# Tuning an antibody against a four-helix bundle

A phenylalanine flanked by acidic residues marks the site on this target, a four-helix bundle protein from Bacteroidota. All structures and binding outcomes here are computer predictions, not measurements.

Target sequence: MEKIEFIKQFKNRTKKLSVDIILMYNTLKKTEATKVIGYQIIKSATSTAANYRASCISRSKKEFYSKISITVEEADETVFWLEILRDSELASRKIIDPLLKEAEEIVKVVSKARKNTSFD

Starting antibody Fv: VH: QVQLVQSGAEVKKPGASVKVSCKAFGYTSTTDVIHWVRQAPGQGLEWVGWILQLNGLTRYAQKFQGRVTMTRDTSISTAYMELSRLRSDDTAVYYCARRHYKIRGAMDSWGQGTMVTVSS VL: DIQMTQSPSSVSASVGDRVTIACQASQYIDTYLNWYQQRPGKAPQLLIYKADNLLSGVPSRFSGSGSGTDFTLTINSLQPEDFATYYCQQSYSVPFTFGGGTKLEIK

Co-folded model of the target and the binder:
């Protein structure tokens, strides 16, 4: 897959995860706990997508490393909130497990991109 | 780096309650989860429950449901576990442990333990 | 509740030996399996999380593998500080149960 085509597809992939998480949240019983966690996970998922897009327009290795590092952190936080929804049984495993798998794959990809970035 | 410091050893009579504190020193986050794990003398580890620092959401092992209450006070970075209607088989070292969100549900920092002895 | 079965319950070995400890879950847990080391009189310490991820600062002689229900911890070239009790723990479903422990003793 060409690098440019991969980047286009991965931008869409992070956006799709954000949309899927919003749709998942809409299916939850609304309690104080689900509202608090919902705010956190939507924030981290959308921030993942936004910061990935920002990294793609970086003009230096230092700028890219900075933006991709935020992307890794926000993607990792998204995995955490999915795990909390699962472990608290506030959302069913049927709904959560596909999102968890996708979020973990996103973390893996952006972590590799950060690791492969060298700068001096 | 975080250090978890627990309250001192306690000796209680059957039927009493005990409240163990766990104070965090260093960097803490609302995504921290504090777990409580106990170990009877000469025995293995037994999971008691967890509490999310963000909003106080808890889950307890069924065995402790109705006797354990976990709380936190984020203003002083302290989590608490209270166990009521104590029995002699509650004699154990009680550990608090932090789950950092990057460690995927594992407990990466542990308190020193609090010995609770229940005897008549 | 998911039951975690460790084997062996104890093992005697010499410095420099290779030791393998097994952990079996009573039902599917994907890769949500963690390994802890507990030295006598001390709190447990995390070694490996999510089956095969070595915690930063843990010596590379420790490794983990497995998925589903069957997991292993391997310690290559034992050192004196490795003689301790080892616990597996699943983090797939509450309650997050521990295995019974494996005591590693010097021969």
């Amino acid at each position: 897959m060409e690098k440019i085509e991969f980047i286009k597809q991965f931008k869409n992939r992070t956006k799709k995860l954000s949309v899927d998480i919003i749709l998942m949240y809409n299916t939850l019983k609304k309690t104080e706990a689900t509202k608090v966690i919902g705010y956190q996970i939507i924030k981290s998922a959308t921030s993942t997508a936004a910061n990935y897009r920002a990294s793609c327009i970086s003009r230096s290795k230092k700028e890219f490393y900075s933006k991709i590092s935020i992307t890794v952190e926000e993607a990792d936080e998204t995995v955490f909130w999915l795990e909390i929804l699962r472990d608290s049984e506030l959302a069913s495993r049927k709904i959560i497990d596909p999102l968890l798998k996708e979020a973990e794959e996103i973390v893996k990809v952006v972590s590799k991109a950060r690791k492969n970035t060298s700068f001096d | 780096q975080v250090q978890l410091v627990q309250s001192g050893a306690e000796v209680k009579k059957p039927g009493a309650s005990v409240k163990v504190s766990c104070k965090a020193f260093g960097y803490t986050s609302t995504t921290d989860v504090i777990h409580w794990v106990r170990q009877a003398p000469g025995q293995g580890l037994e999971w008691v429950g967890w509490i999310l620092q963000l909003n106080g959401l808890t889950r307890y092992a069924q065995k402790f449901q109705g006797r354990v209450t976990m709380t936190r006070d984020t203003s002083i970075s302290t989590a608490y576990m209270e166990l009521s209607r104590l029995r002699s088989d509650d004699t154990a070292v009680y550990y608090c442990a932090r789950r950092h969100y990057k460690i995927r549900g594992a407990m990466d920092s542990w308190g020193q333990g609090t010995m609770v002895t229940v005897s008549s | 509740d998911i039951q975690m079965t460790q084997s062996p319950s104890s093992v005697s070995a010499s410095v420099g030996d290779r030791v393998t400890i097994a952990c079996q879950a009573s039902q599917y847990i994907d890769t949500y399996l963690n390994w802890y080391q507990q030295r006598p009189g001390k709190a447990p310490q995390l070694l490996i999380y999510k089956a095969d991820n070595l915690l930063s600062g843990v010596p590379s002689r420790f490794s983990g593998s497995g998925s589903g229900t069957d997991f292993t911890l391997t310690i290559n070239s034992l050192q004196p500080e490795d003689f301790a009790t080892y616990y597996c723990q699943q983090s797939y479903s509450v309650p997050f149960t521990f295995g019974g422990g494996t005591k590693l003793e010097i021969k």

Numbering is sequential along each chain. Antibody residues are labelled VH or VL, and unlabelled residues belong to the target. Initially, VH loops surround Phe80 and Trp81, while VL reaches Arg86, Asp87, Arg93 and Glu104. Each design is built from and compared with the reference, the best design so far.

## VH N55I

VH N55I is expected to enhance affinity. In CDR-H2, asparagine meets only Val36, whereas isoleucine nestles against Ala33, Val36 and Ile37. Matching this hydrophobic patch probably outweighs the contacts lost by VH Leu52 and VH Leu54. This design becomes the reference.

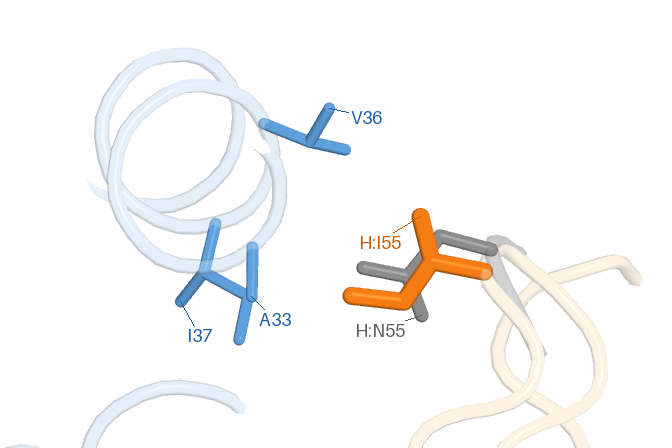
VH N55I beside Ala33, Val36 and Ile37, with the old side chain gray, the new orange and target residues blue. Throughout, dashed lines are the polar contacts of just the one model drawn; the text follows the consensus of the predictions, so the two can differ.

## VH K102R

VH K102R is expected to leave affinity about the same. The CDR-H3 lysine grazes Asp76, while arginine forms a salt bridge with Glu73. That pairing brings no evident benefit, and the reference stands.

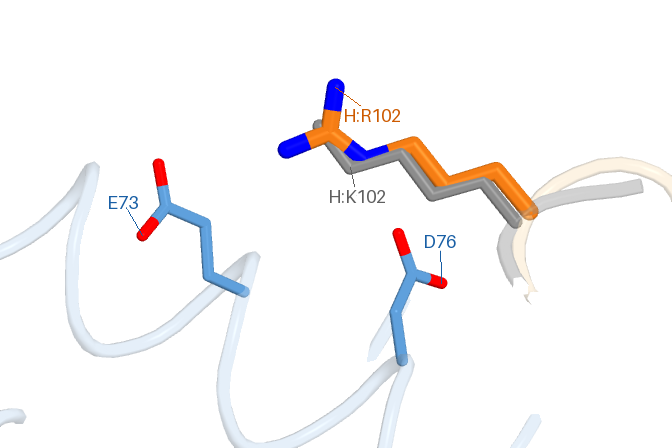
VH K102R with Glu73 and Asp76.

## VH T31N, K102R, I103V and VL T31D

Together, VH T31N, K102R, I103V and VL T31D are expected to enhance affinity. VH Arg102 now bridges to Glu73, Glu74 and Glu77, an acidic cluster suited to its positive charge. VH Asn31 keeps Trp81 but loses Phe80, VH Val103 brushes Asp76, and VL position 31 still makes no lasting contact. This comparison cannot apportion credit. All four mutations enter the reference.

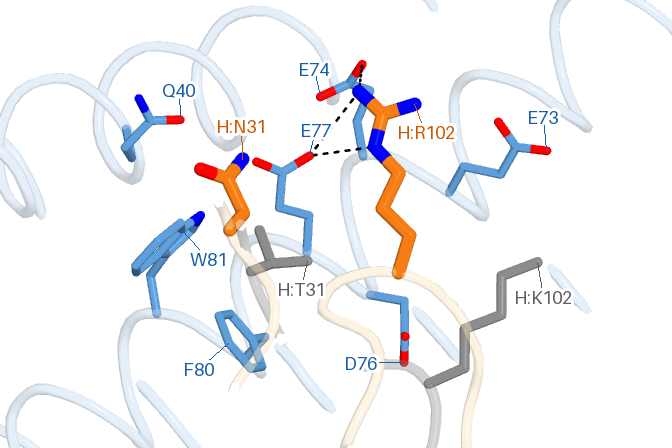
VH T31N and K102R with Glu73, Glu74, Glu77, Phe80 and Trp81.

## VH R59S, R102G, R104T and VL Y32E

Combining VH R59S, R102G, R104T and VL Y32E is expected to reduce affinity sharply. The arginines' salt bridges to Glu89, the acidic cluster and Asp76 vanish, although VH Thr104 hydrogen-bonds to Glu83. VL Glu32 pairs with Arg86 but sits near Glu83 and Glu104. A poorer charge match is the likely collective cause.

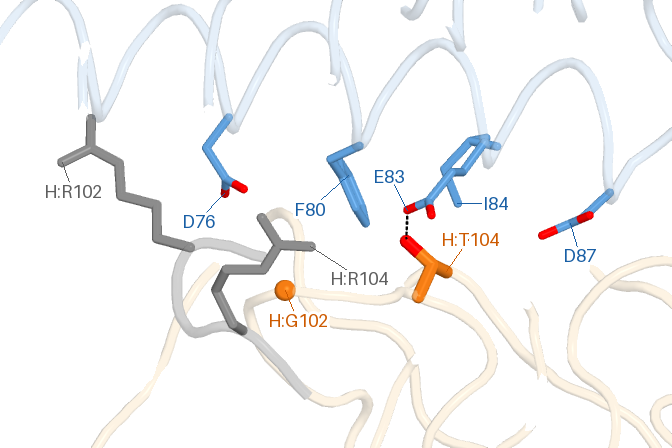
VH R104T and R102G near Asp76, Phe80 and Glu83, with the old binder overlaid on the new pose.

## VL Y32F

VL Y32F is expected to reduce affinity greatly. The CDR-L1 tyrosine rests against Arg86 and hydrogen-bonds to it and Glu104; phenylalanine, lacking the hydroxyl, only skims them. VH Arg102 also loses Glu74 and Glu77, so the cost may extend beyond the mutated position.

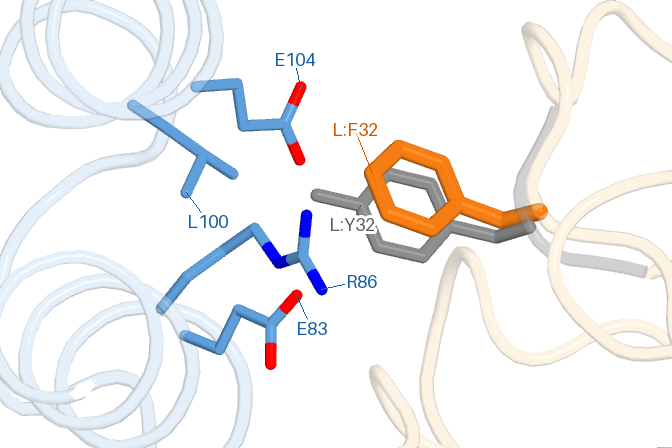
VL Y32F among Glu83, Arg86, Leu100 and Glu104.

## VH R102N

With VH R102N, reduced affinity is expected. The short, neutral asparagine gives up the salt bridges to the acidic cluster and scarcely reaches Asp76.

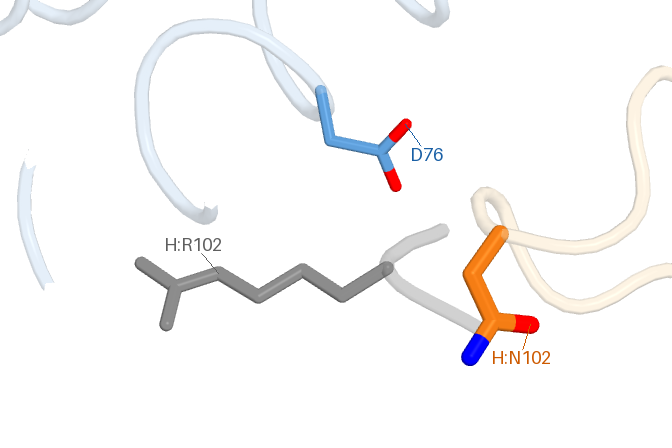
VH R102N near Asp76, with the old binder overlaid on the new pose.

## VH V33L

Predicted affinity holds steady with VH V33L. The larger CDR-H1 side chain keeps Phe80 and adds Ile84, while VL Tyr32 stops leaning on Arg86. These changes may cancel, and the mutation is not kept.

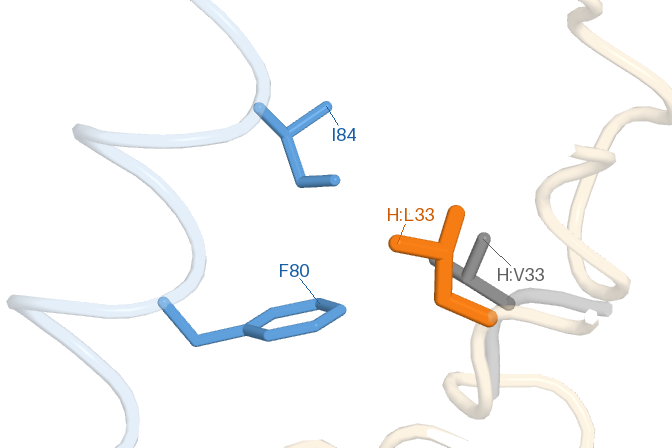
VH V33L beside Phe80 and Ile84.

## VH R102K

The reversion VH R102K is expected to reduce affinity. Lysine keeps the charge yet trades the acidic cluster for a glancing contact with Asp76. This isolates arginine's value in the present background, although it made little difference earlier. Its broad guanidinium group probably spans neighbouring carboxylates better.

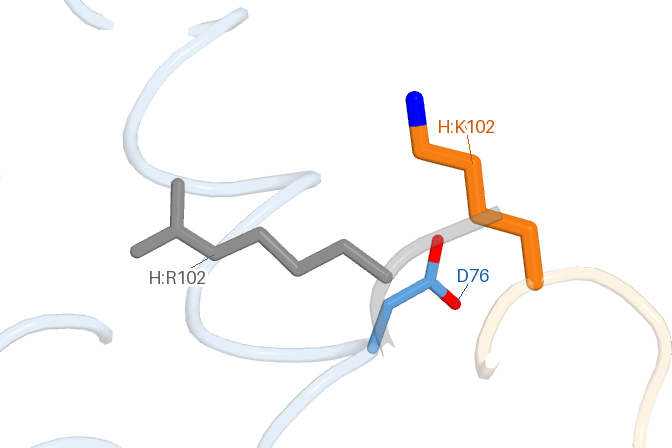
VH R102K near Asp76, with the old binder overlaid on the new pose.

## VL Y32H

VL Y32H is expected to reduce affinity. Histidine is polar but shorter than tyrosine, and loses the hydrogen bonds to Arg86 and Glu104. VH Arg102 also surrenders its bridges to Glu73 and Glu74, which may contribute.

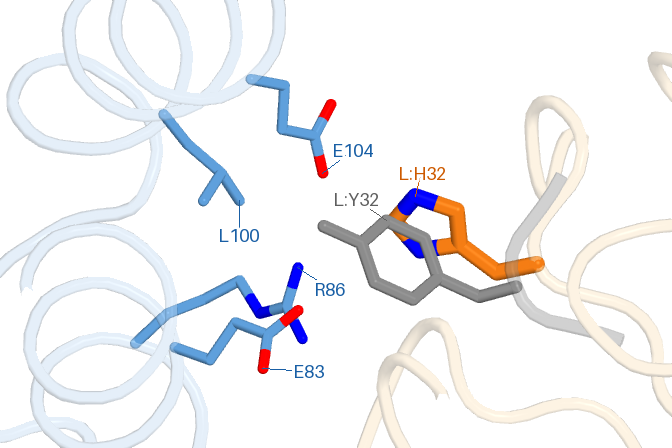
VL Y32H among Glu83, Arg86, Leu100 and Glu104.

## VH L52I

A large reduction in affinity is expected from VH L52I. Leucine lies against Trp81, whereas isoleucine merely brushes Ile84. Branching nearer the backbone may shift the fit, since VH Tyr101 loses Glu77 and VH Arg102 loses Glu74, even as other contacts form.

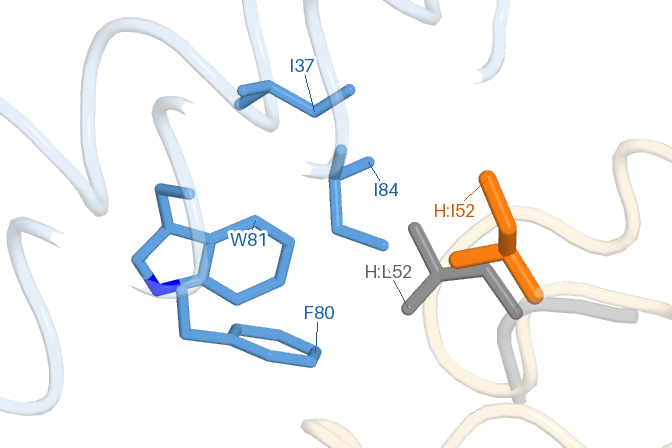
VH L52I with Ile37, Phe80, Trp81 and Ile84.

## VH R104K

VH R104K is expected to reduce affinity. Lysine touches Asp76 and Val107 but lacks arginine's salt bridge to Asp76, suggesting that geometry matters alongside charge in CDR-H3.

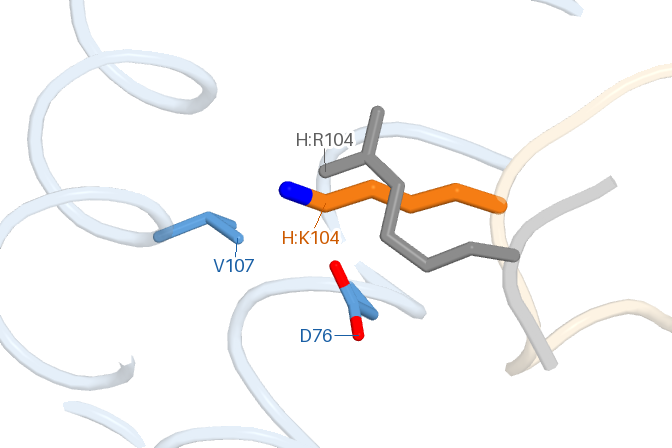
VH R104K with Asp76 and Val107.

## VH N31V

For VH N31V, the prediction is reduced affinity. Valine keeps Trp81 and adds Phe80, but VH Arg102 disengages from Glu74 and Glu77. The gain in CDR-H1 may thus come at the expense of CDR-H3.

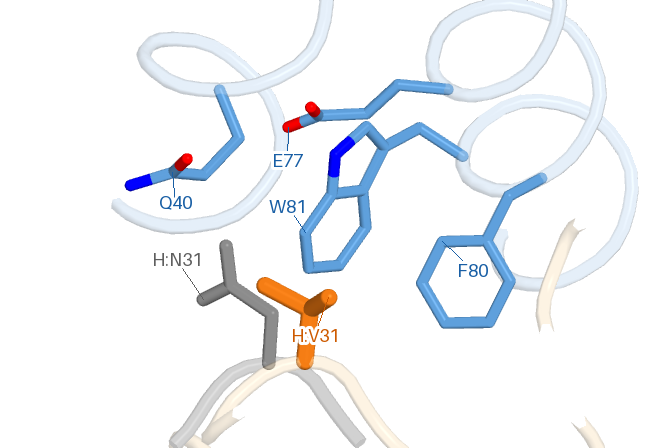
VH N31V with Gln40, Glu77, Phe80 and Trp81.

## VL F96A

VL F96A is expected to have little effect on affinity. Removing this CDR-L3 ring ends its contact with Asp87, perhaps cheaply because a carboxylate offers little hydrophobic surface. The reference is unchanged.

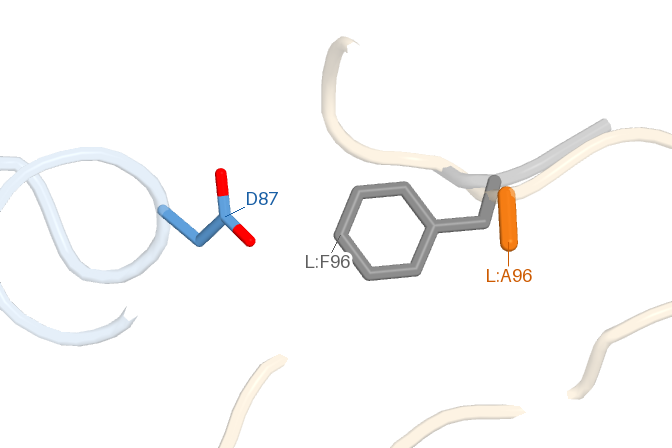
VL F96A beside Asp87.

## VL Y92E

Affinity is expected to stay similar with VL Y92E. Glutamate replaces tyrosine's packing against Arg93 with a salt bridge and preserves the backbone hydrogen bond. VL Tyr32 loses its hydrogen bond to Arg86, possibly offsetting any gain. The mutation is left behind.

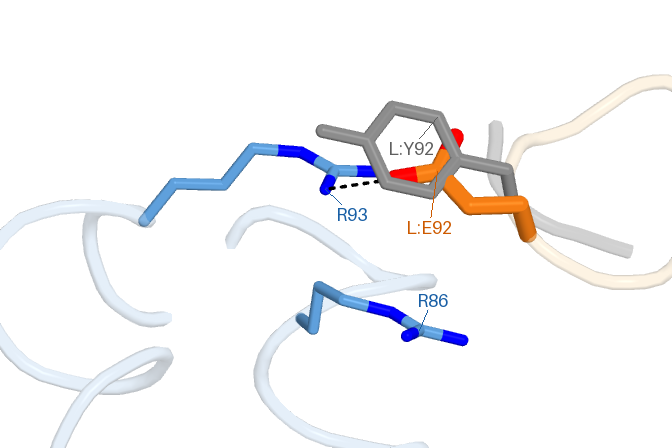
VL Y92E with Arg86 and Arg93.

## VH L57F, R99K and VL Y32I, Y92W

VH L57F and R99K with VL Y32I and Y92W leave predicted affinity about level. VH Phe57 adds Leu90 to its Ser88 contact, and VL Trp92 retains Arg93. VH Lys99 loses the Glu83 bridge, and VL Ile32 loses tyrosine's hydrogen bonds. Unlike with VL Y32F or Y32H, the VH Arg102 bridges survive, which may help, but the contacts do not fully explain this tolerance. The reference stays.

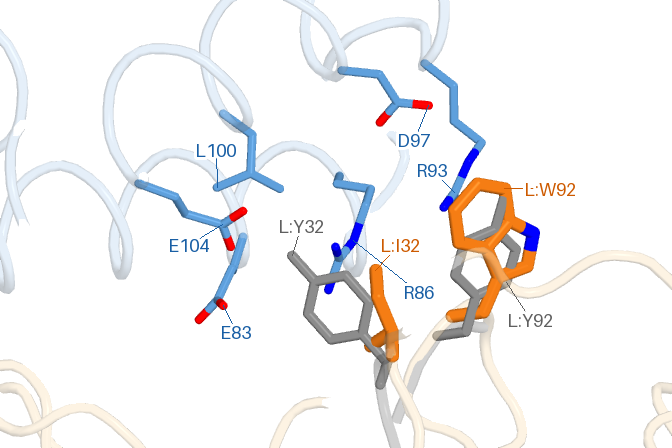
VL Y92W and Y32I with Glu83, Arg86, Arg93 and Glu104.

## VH R102Y

VH R102Y is expected to reduce affinity substantially. Tyrosine settles against Asp76 and abandons the acidic cluster. An uncharged ring apparently cannot replace arginine's salt bridges.

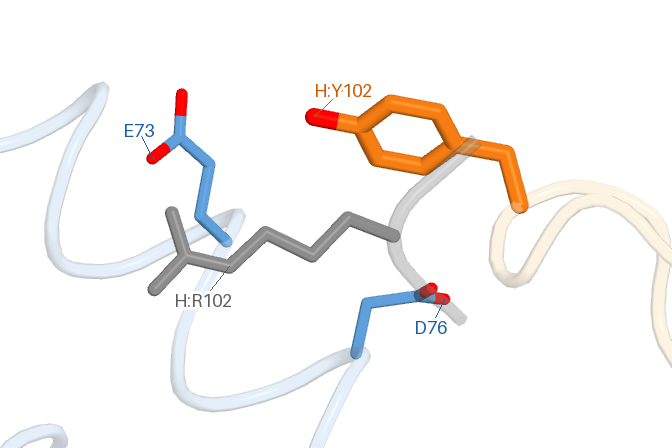
VH R102Y near Glu73 and Asp76, with the old binder overlaid on the new pose.

## VH G105S

VH G105S is expected to enhance affinity. Neither residue makes a lasting target contact, though neighbouring VH Arg104 gains Val107. Serine might restrain CDR-H3, but the contacts leave the cause open. The mutation is kept.

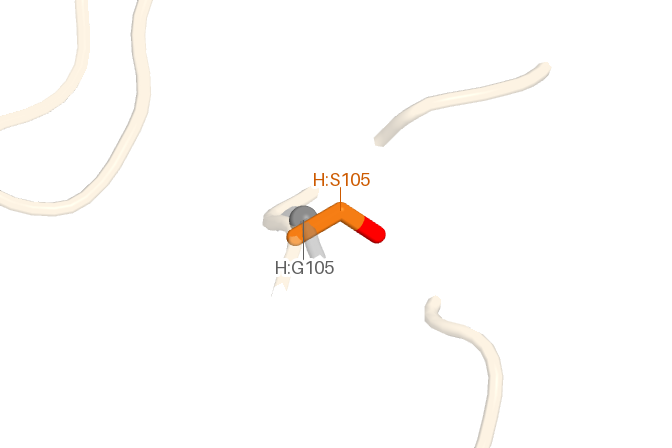
VH G105S, with no target residue near enough to draw.

## What this target wants from a binder

The best design carries VH T31N, N55I, K102R, I103V and G105S plus VL T31D, which together are expected to enhance affinity greatly over the start. Its interface is modelled with confidence.

Final sequence: VH: QVQLVQSGAEVKKPGASVKVSCKAFGYTSTNDVIHWVRQAPGQGLEWVGWILQLIGLTRYAQKFQGRVTMTRDTSISTAYMELSRLRSDDTAVYYCARRHYRVRSAMDSWGQGTMVTVSS VL: DIQMTQSPSSVSASVGDRVTIACQASQYIDDYLNWYQQRPGKAPQLLIYKADNLLSGVPSRFSGSGSGTDFTLTINSLQPEDFATYYCQQSYSVPFTFGGGTKLEIK

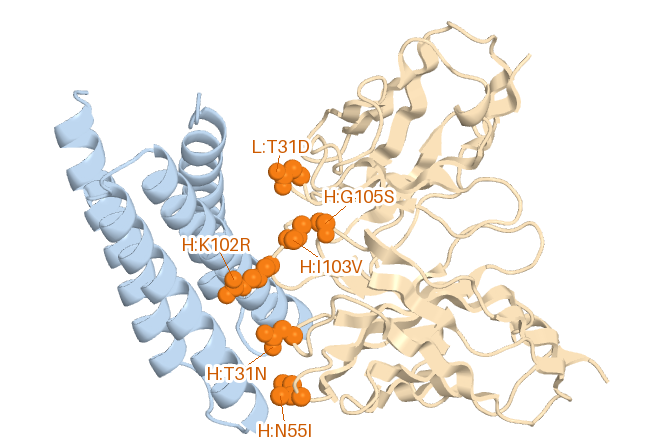
The final complex, with the target pale blue, the antibody pale orange and mutated side chains as orange spheres.

The predictions favor hydrophobic contacts bordered by well-placed positive charge. In CDR-H2, that means VH Ile55 against Ala33, Val36 and Ile37, and leucine rather than isoleucine at VH 52, beside Phe80 and Trp81. Nearby, VH 31 prefers asparagine to valine, while VH 33 accepts valine or leucine.

In CDR-H3, they favor VH Arg102 for Glu73, Glu74 and Glu77, VH Arg104 for Asp76, and serine over glycine at VH 105. Tyrosine is the safest choice at VL 32, where it hydrogen-bonds to Glu83, Arg86 and Glu104 in the final design, although isoleucine is tolerated in one combination. VL 92 and VL 96 are more forgiving.

The predictions argue against stripping positive charge from this acidic interface, treating lysine as equivalent to arginine, or adding local packing that disturbs salt bridges elsewhere.